The target is the FAD assembly factor SdhE from Dyella solisilvae: MEVLRTRLRALFKGVDSGDAQAIEERRTPVLQEILLWEFGDDFRQDAQFAPMVDALDKMLDANEGFREHFSLLVRKLTQK

The starting binder is a nanobody (VHH) of 118 residues: QVQLVESGGGLVQAGGSLRLSCAASRSNFPIVTMGWYRQAPGKQRELVADIILGILIYYADSVKGRFTIARDNAKNTAYLQMNSLKPEDTAVYYCNALYFNGGLNELWGQGTQVTVSS

Folding the sequences together gives this model.
Amino acid sequence: MEVLRTRLRALFKGVDSGDAQAIEERRTPVLQEILLWEFGDDFRQDAQFAPMVDALDKMLDANEGFREHFSLLVRKLTQK
Amino acid sequence: QVQLVESGGGLVQAGGSLRLSCAASRSNFPIVTMGWYRQAPGKQRELVADIILGILIYYADSVKGRFTIARDNAKNTAYLQMNSLKPEDTAVYYCNALYFNGGLNELWGQGTQVTVSS
Repeated sequence: MEVLRTRLRALFKGVDSGDAQAIEERRTPVLQEILLWEFGDDFRQDAQFAPMVDALDKMLDANEGFREHFSLLVRKLTQK
Repeated sequence: QVQLVESGGGLVQAGGSLRLSCAASRSNFPIVTMGWYRQAPGKQRELVADIILGILIYYADSVKGRFTIARDNAKNTAYLQMNSLKPEDTAVYYCNALYFNGGLNELWGQGTQVTVSS
């Protein structure tokens, strides 16, 4: 968890991570970091990494409840 | 391939609590989501709670604040803590998982009965 928190904070350096537009603009790299946290950094080199990021992005597009929790998670992990 | 083993459930009085568990027994593929659906007699199956990658959570409005979903990634096991149970929560609860193998593939558990008496 601490590694994920550090990496997400880096994605929001210089911007307000409570801003909904800033979170939406960074959705893909946030999803990438969550995948690497879940499956390990070596997963970045796995042929399934990019397709899985795309599948997760589509799930968030389709479900407002998950988008809402995504925003709450980002704020929780990036706030001091 | 991947199989879901459910446990928990049973009979409880209104206001009581139950904890459901769902374990993925073989995970040769990444388990992307785990969650629960429920089906009451004569009704359609409905999504109760879902967790993506062990961290992104959805709850149906009818259970928000009463149910909590969590996932133990080391054990590939999800838990649904059900508090302040109501008779209308009575249903068969089905564990559901999506795993990734060239796309998202769906698995269902056998179902576990939850009965809440008034």

Numbering runs sequentially along each chain and follows no antibody scheme. All structures and outcomes here are computed, not measured by experiment.

The site is a largely helical, hydrophobic face of SdhE. In the binder's CDR1, P30 rests on target F39 and M52. In CDR2, I52 meets target F66, L53 meets I34 and L56, I55 reaches M1, I34, W37 and L73, and L56 lies against H69 and L73. In CDR3, F100 covers target Q48, P51, M52 and A55, while L104 touches A55 and M59. Framework R71 forms a salt bridge with target E38. Swaps always refer to the binder, and each design is built on and compared with the best so far, the incumbent.

The first design is L98Y/L104H, and its predicted effect on affinity is detrimental. Binder L98 only grazes target M59 beforehand, while L104 sits on A55 and M59. The variant has no reliable pose. A polar histidine may suit that nonpolar patch poorly, but the bulkier tyrosine could also be responsible.

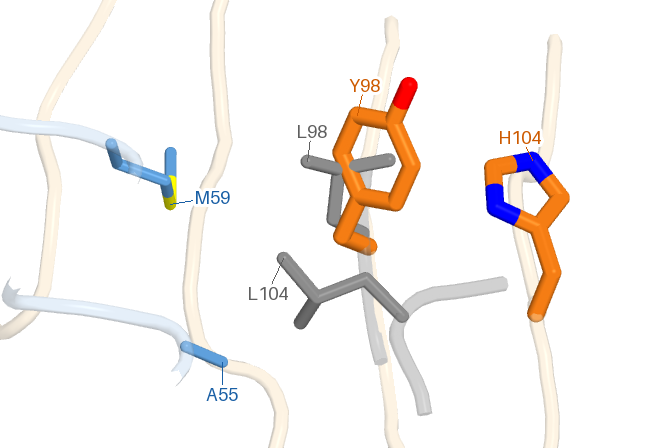
L98Y/L104H laid onto the earlier pose near target A55 and M59, with old side chains gray, new ones orange and target residues blue. Dashes in these pictures mark polar contacts in a single prediction; the description keeps to bonds found in a majority of the models.

Against the incumbent, I31V/I57V roughly ties on predicted affinity. Neither isoleucine has a steady target contact. Afterward V31 just brushes target F39 and V57 still has no partner, so trimming these peripheral side chains seems to matter little. The starting binder stays.

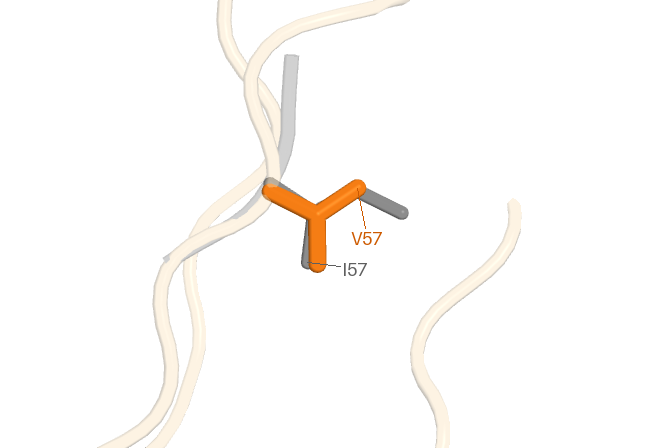
I57V, with the old binder laid onto the new pose and no target residue near enough to draw.

The predicted consequence of L53I/L104E is weakened binding. The leucines it replaces cover target I34 and L56 (from position 53) and A55 and M59 (from 104), and the variant cannot be placed with confidence. Burying glutamate's charge would plausibly be costly, though isoleucine's different branching may contribute too.

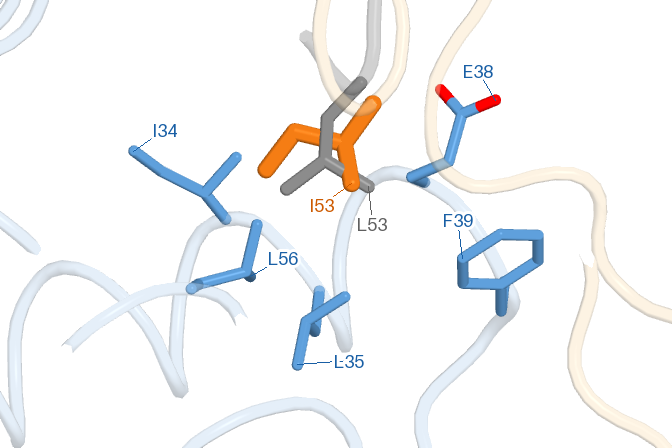
L53I beside target I34, L35, E38, F39 and L56.

For I52F/L104F, the computed effect on affinity is beneficial. Binder F52 keeps target F66, F104 keeps A55 and M59, and both now reach target L56. Elsewhere, binder P30 gains target F43, while L53 lets go of target L56. The larger rings probably fill the hydrophobic space around that leucine more fully, although neither swap can be credited alone. This design becomes the incumbent.

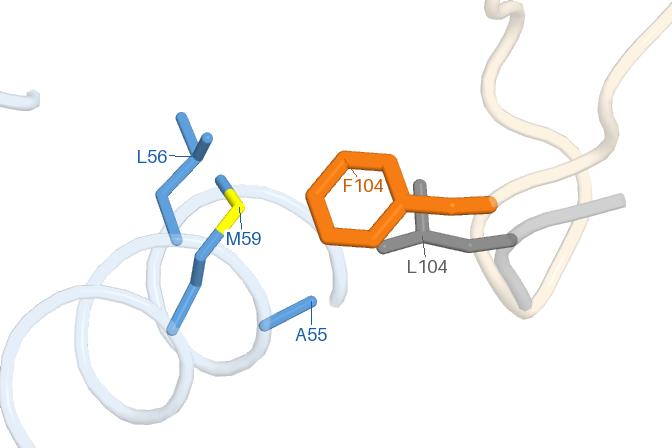
L104F beside target A55, L56 and M59.

F104N loses heavily to the incumbent on predicted affinity. The phenylalanine lies across target A55, L56 and M59, and with asparagine no dependable pose emerges. This single swap isolates position 104: a small amide, which needs hydrogen-bond partners, appears to be a poor substitute on three nonpolar side chains.

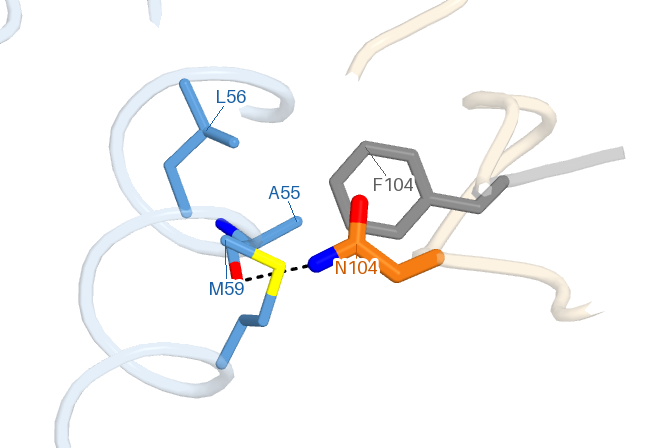
F104N beside target A55, L56 and M59.

With I55L, binding is predicted to be about preserved. Binder I55 contacts target I34, W37 and L73, and leucine keeps these while extending to M1 and L4. The added contacts bring no clear gain, a reminder that touching more residues need not improve a design. The incumbent keeps I55.

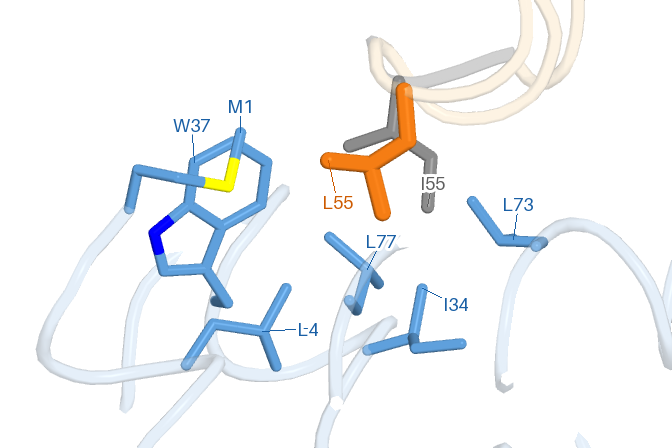
I55L among target M1, L4, I34, W37, L73 and L77.

The expected effect of F100H on affinity is strongly detrimental. Binder F100 spans target Q48, P51, M52 and A55, whereas the histidine variant has no trustworthy pose. Histidine is also a flat ring, but it is smaller and more polar, so ring shape alone seems insufficient here.

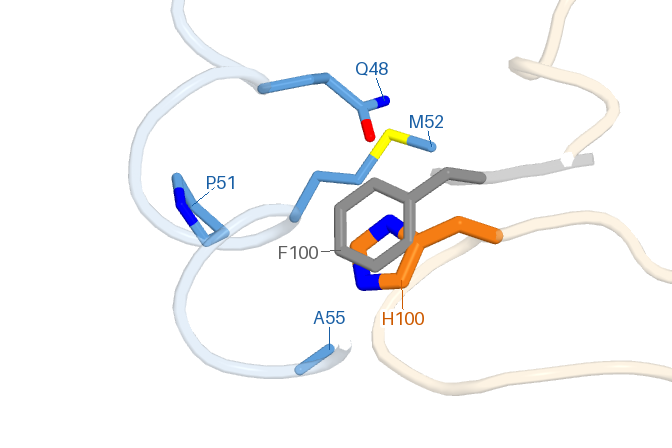
F100H beside target Q48, P51, M52 and A55.

Against the incumbent, F100P/F104L loses by a wide margin on predicted affinity. It removes both CDR3 rings, which together cover the target from Q48 to M59, and the model settles on no convincing pose. Leucine already served at 104 in the starting binder, so suspicion falls mainly on proline, which offers less surface and constrains the backbone.

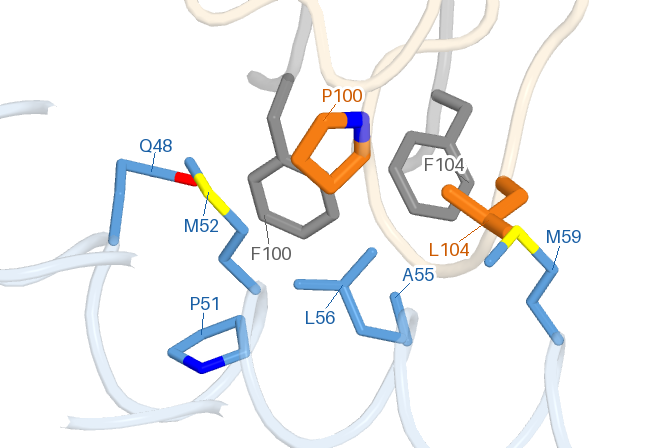
F100P/F104L beside target Q48, P51, M52, A55, L56 and M59.

I55V/F104W is predicted to weaken binding. Binder W104 touches the same target residues as phenylalanine, A55, L56 and M59. The shorter V55 retains target L73 but loses I34 and W37. That lost packing is the visible cost, though tryptophan could also fit less comfortably than its contacts suggest.

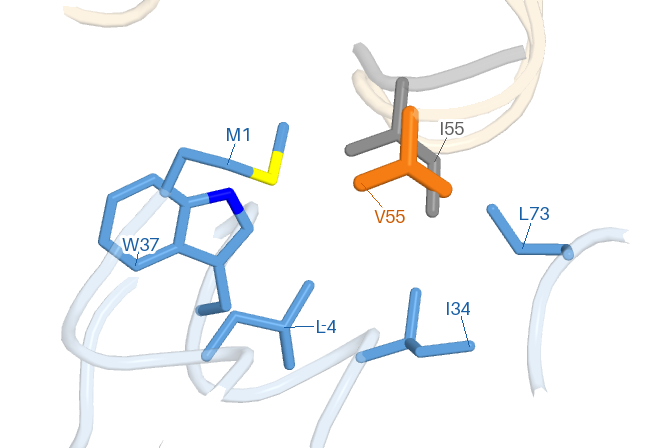
I55V among target M1, L4, I34, W37 and L73.

For V32I/F100P, the modelled effect on affinity is severely detrimental. Binder V32 has only a glancing contact with target M52, while F100 covers that residue along with Q48, P51 and A55. The variant's placement is uncertain. V32I is not isolated, but every replacement of F100 so far has cost the pose, which points to the missing phenylalanine.

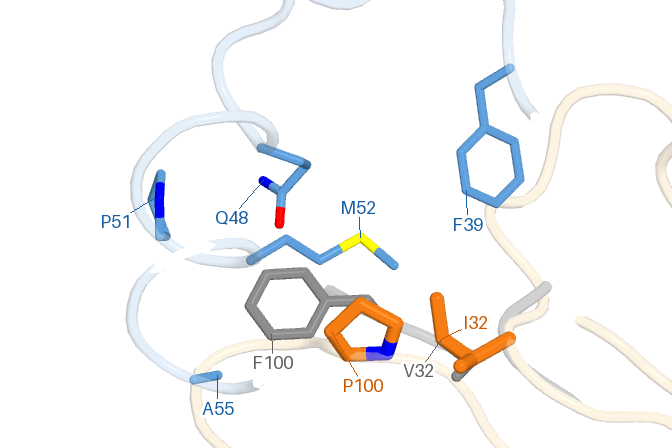
V32I/F100P laid onto the earlier pose near target F39, Q48, P51, M52 and A55.

Set against the incumbent, F52M/I55Y loses on predicted affinity. Methionine at binder 52 holds target F66 but gives up target L56. Y55 meets the same I34, W37 and L73 as isoleucine, and the salt bridge from binder R71 to target E38 disappears. Thinner packing at 52 or a shift caused by the bulky tyrosine could each explain the result.

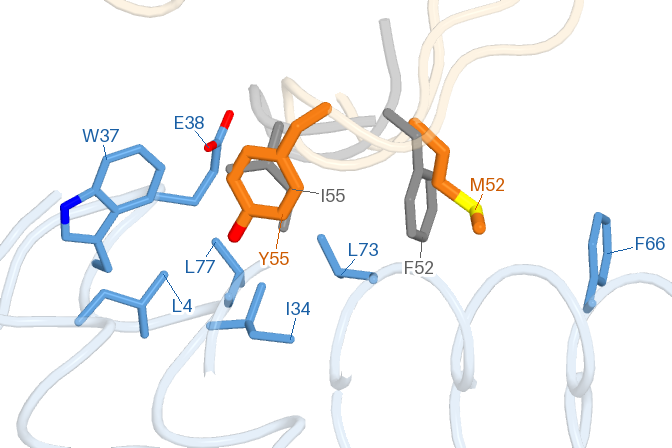
F52M/I55Y among target L4, I34, W37, E38, F66, L73 and L77.

The computed consequence of L56M is strengthened binding. Binder L56, despite its contacts in the starting complex, has no steady partner in the incumbent. Methionine engages target F66, H69 and L73, probably because its longer, unbranched chain can bend into a patch that leucine does not reliably reach. This design takes over as the incumbent.

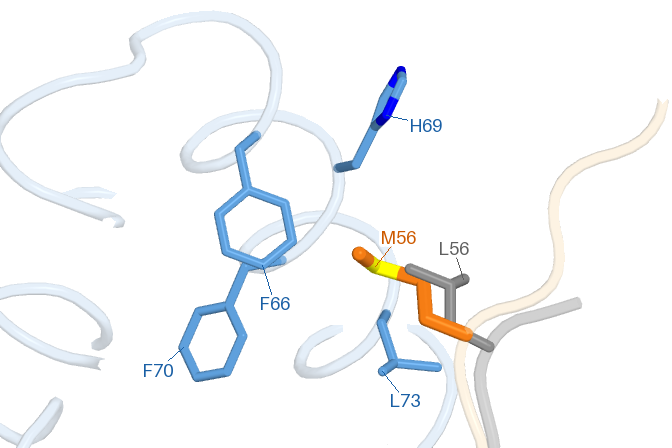
L56M beside target F66, H69, F70 and L73.

From I31L/N101S, essentially no effect on affinity is expected. Before and after, binder position 31 only skims target F39 and position 101 only skims Q48. Binder V32 loses a contact with target M52, at no evident cost. Both swapped positions appear to lie on the rim, and the incumbent stands.

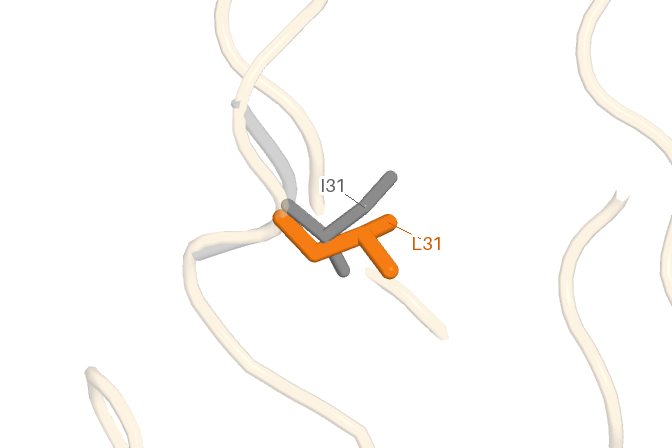
I31L, with no target residue close enough to be drawn.

Against the incumbent, P30Y/F104M wins on predicted affinity. Binder Y30 keeps proline's contacts with target F39, F43 and M52, adds Q48 and forms a hydrogen bond to D46. M104 holds target L56 and M59 but releases A55, and binder V32 loses target M52. Tyrosine seems well matched to an aromatic patch with an acidic edge, though the two swaps are not separated. Both carry forward in the new incumbent.

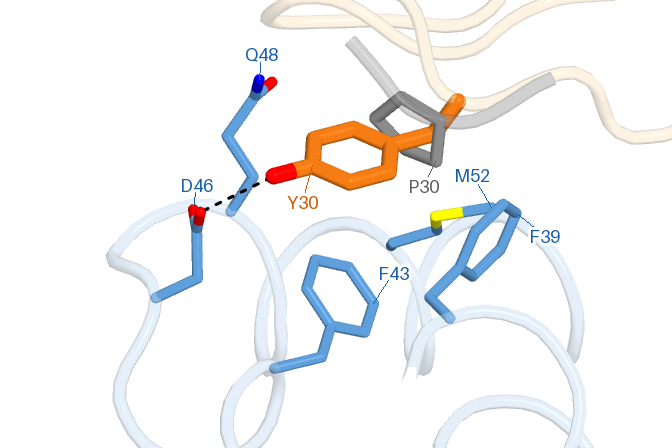
P30Y beside target F39, F43, D46, Q48 and M52.

L53D/Y58L is predicted to weaken binding greatly. In the incumbent, binder L53 nestles among target I34, L35 and F39, and Y58 leans on H69. No credible pose is found for the variant. Aspartate would put a charge in a hydrophobic pocket near the acidic target E38, a likely penalty, although losing the tyrosine may add to it.

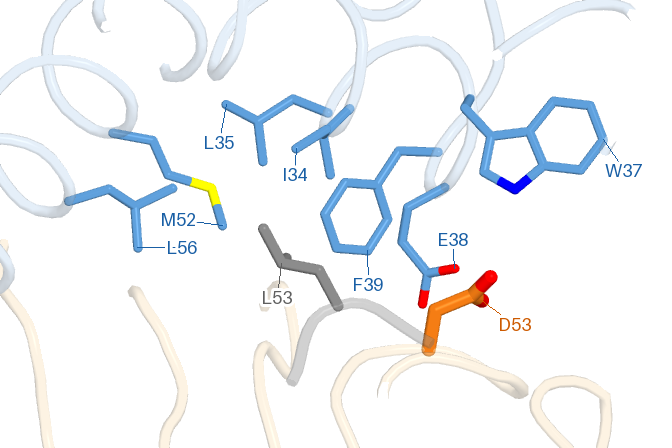
L53D laid onto the earlier pose among target I34, L35, W37, E38, F39, M52 and L56.

The predicted effect of G54R on affinity is strongly detrimental. Binder G54 hardly reaches target E38, whereas arginine lies against W37 and E38 and forms a salt bridge with the latter. Binder L53 and N73 also gain contacts with E38. However, L53 leaves target I34, and framework K75 loses its packing against E38 and its hydrogen bond to that residue's backbone. The new side chain appears to disturb an arrangement worth more than the salt bridge it adds.

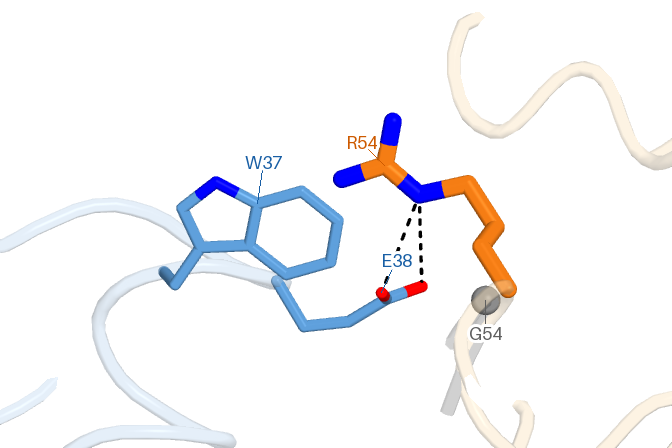
G54R beside target W37 and E38.

Compared with the incumbent, G54V/M104L loses badly on predicted affinity. Binder V54 presses on target E38, L104 adds A55 to target L56 and M59, and binder D50 and F52 pick up target H69. Meanwhile Y30 loses its hydrogen bond to target D46, F52 leaves target L56, and L53 again leaves I34. That repeated loss suggests position 54 has little room for a side chain or needs glycine's backbone freedom, though M104L may share the cost.

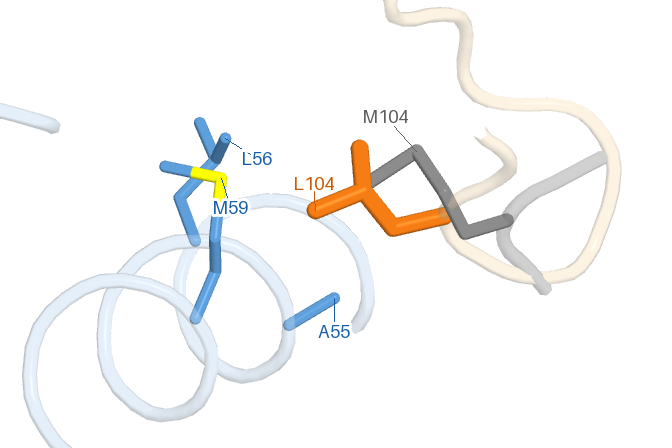
M104L beside target A55, L56 and M59.

The expected consequence of Y30V/I55V is much weaker binding. Binder V30 retains target F39 and M52 but loses F43, Q48 and the hydrogen bond to D46. V55 keeps target L73 and trades I34 for W37. Binder R71 and K75 both release target E38, while N73 gains a hydrogen bond to it and M104 regains A55. Shortening both side chains probably loosens the fit, but their shares cannot be separated.

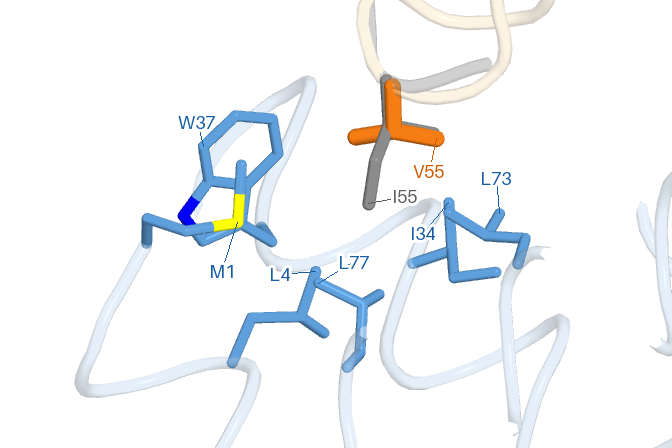
I55V among target M1, L4, I34, W37, L73 and L77.

For L53H, the computed effect on affinity is sharply detrimental. Histidine keeps leucine's contacts with target I34 and F39 but exchanges L35 for E38, and binder N73 gains a hydrogen bond to E38. The disturbance spreads along CDR2: F52 and M56 both lose target F66, and M56 also loses L73. A polar ring seems to seat poorly in this pocket and unsettle its neighbors.

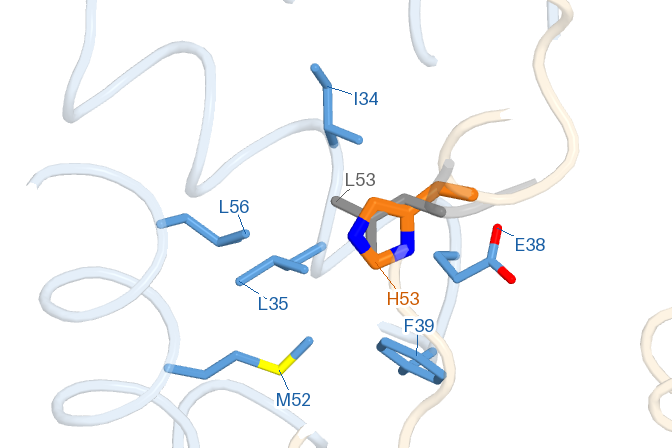
L53H among target I34, L35, E38, F39, M52 and L56.

The best design overall is therefore the one reached with P30Y/F104M, which differs from the start by P30Y/I52F/L56M/L104M. It has a confidently modelled interface and is predicted to bind far better than the starting binder.

Its sequence is: QVQLVESGGGLVQAGGSLRLSCAASRSNFYIVTMGWYRQAPGKQRELVADIFLGIMIYYADSVKGRFTIARDNAKNTAYLQMNSLKPEDTAVYYCNALYFNGGMNELWGQGTQVTVSS

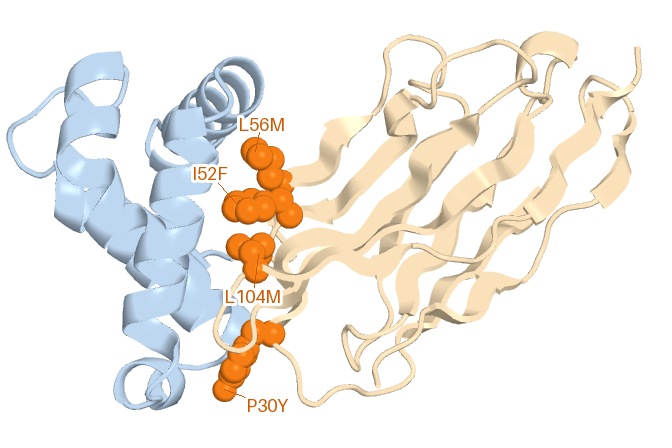
The whole final complex, with the target pale blue, the binder pale orange and side chains that differ from the start as orange spheres.

For this target, the predictions favor broad hydrophobic coverage with polar contacts at the edges. In CDR3, they favor phenylalanine at binder 100, over target Q48, P51, M52 and A55, and a sizeable nonpolar residue such as methionine or phenylalanine at 104, over target L56 and M59. In CDR1, the favored design has tyrosine at 30, its ring on target F39, F43 and M52 and its hydroxyl suited to D46.

In CDR2, the favored set is phenylalanine at 52 for target L56 and F66, leucine at 53 for I34, L35 and F39, glycine at 54, isoleucine or leucine at 55 for I34 and L73, and methionine at 56 for F66, H69, F70 and L73. Around this core, binder V32 touches target L56, Y58 rests on H69, the G102 backbone hydrogen-bonds to Q48, and framework R71 and K75 form salt bridges with E38.

The predictions disfavor polar or charged residues at binder 53, 100 and 104, proline at 100, and the side chains tried at 54. Valine at 30 or 55 is also suspect, although it appears only in paired swaps. Conservative swaps at 31, 57 and 101 are expected to change little, and a new contact is favored only when the surrounding packing largely survives it.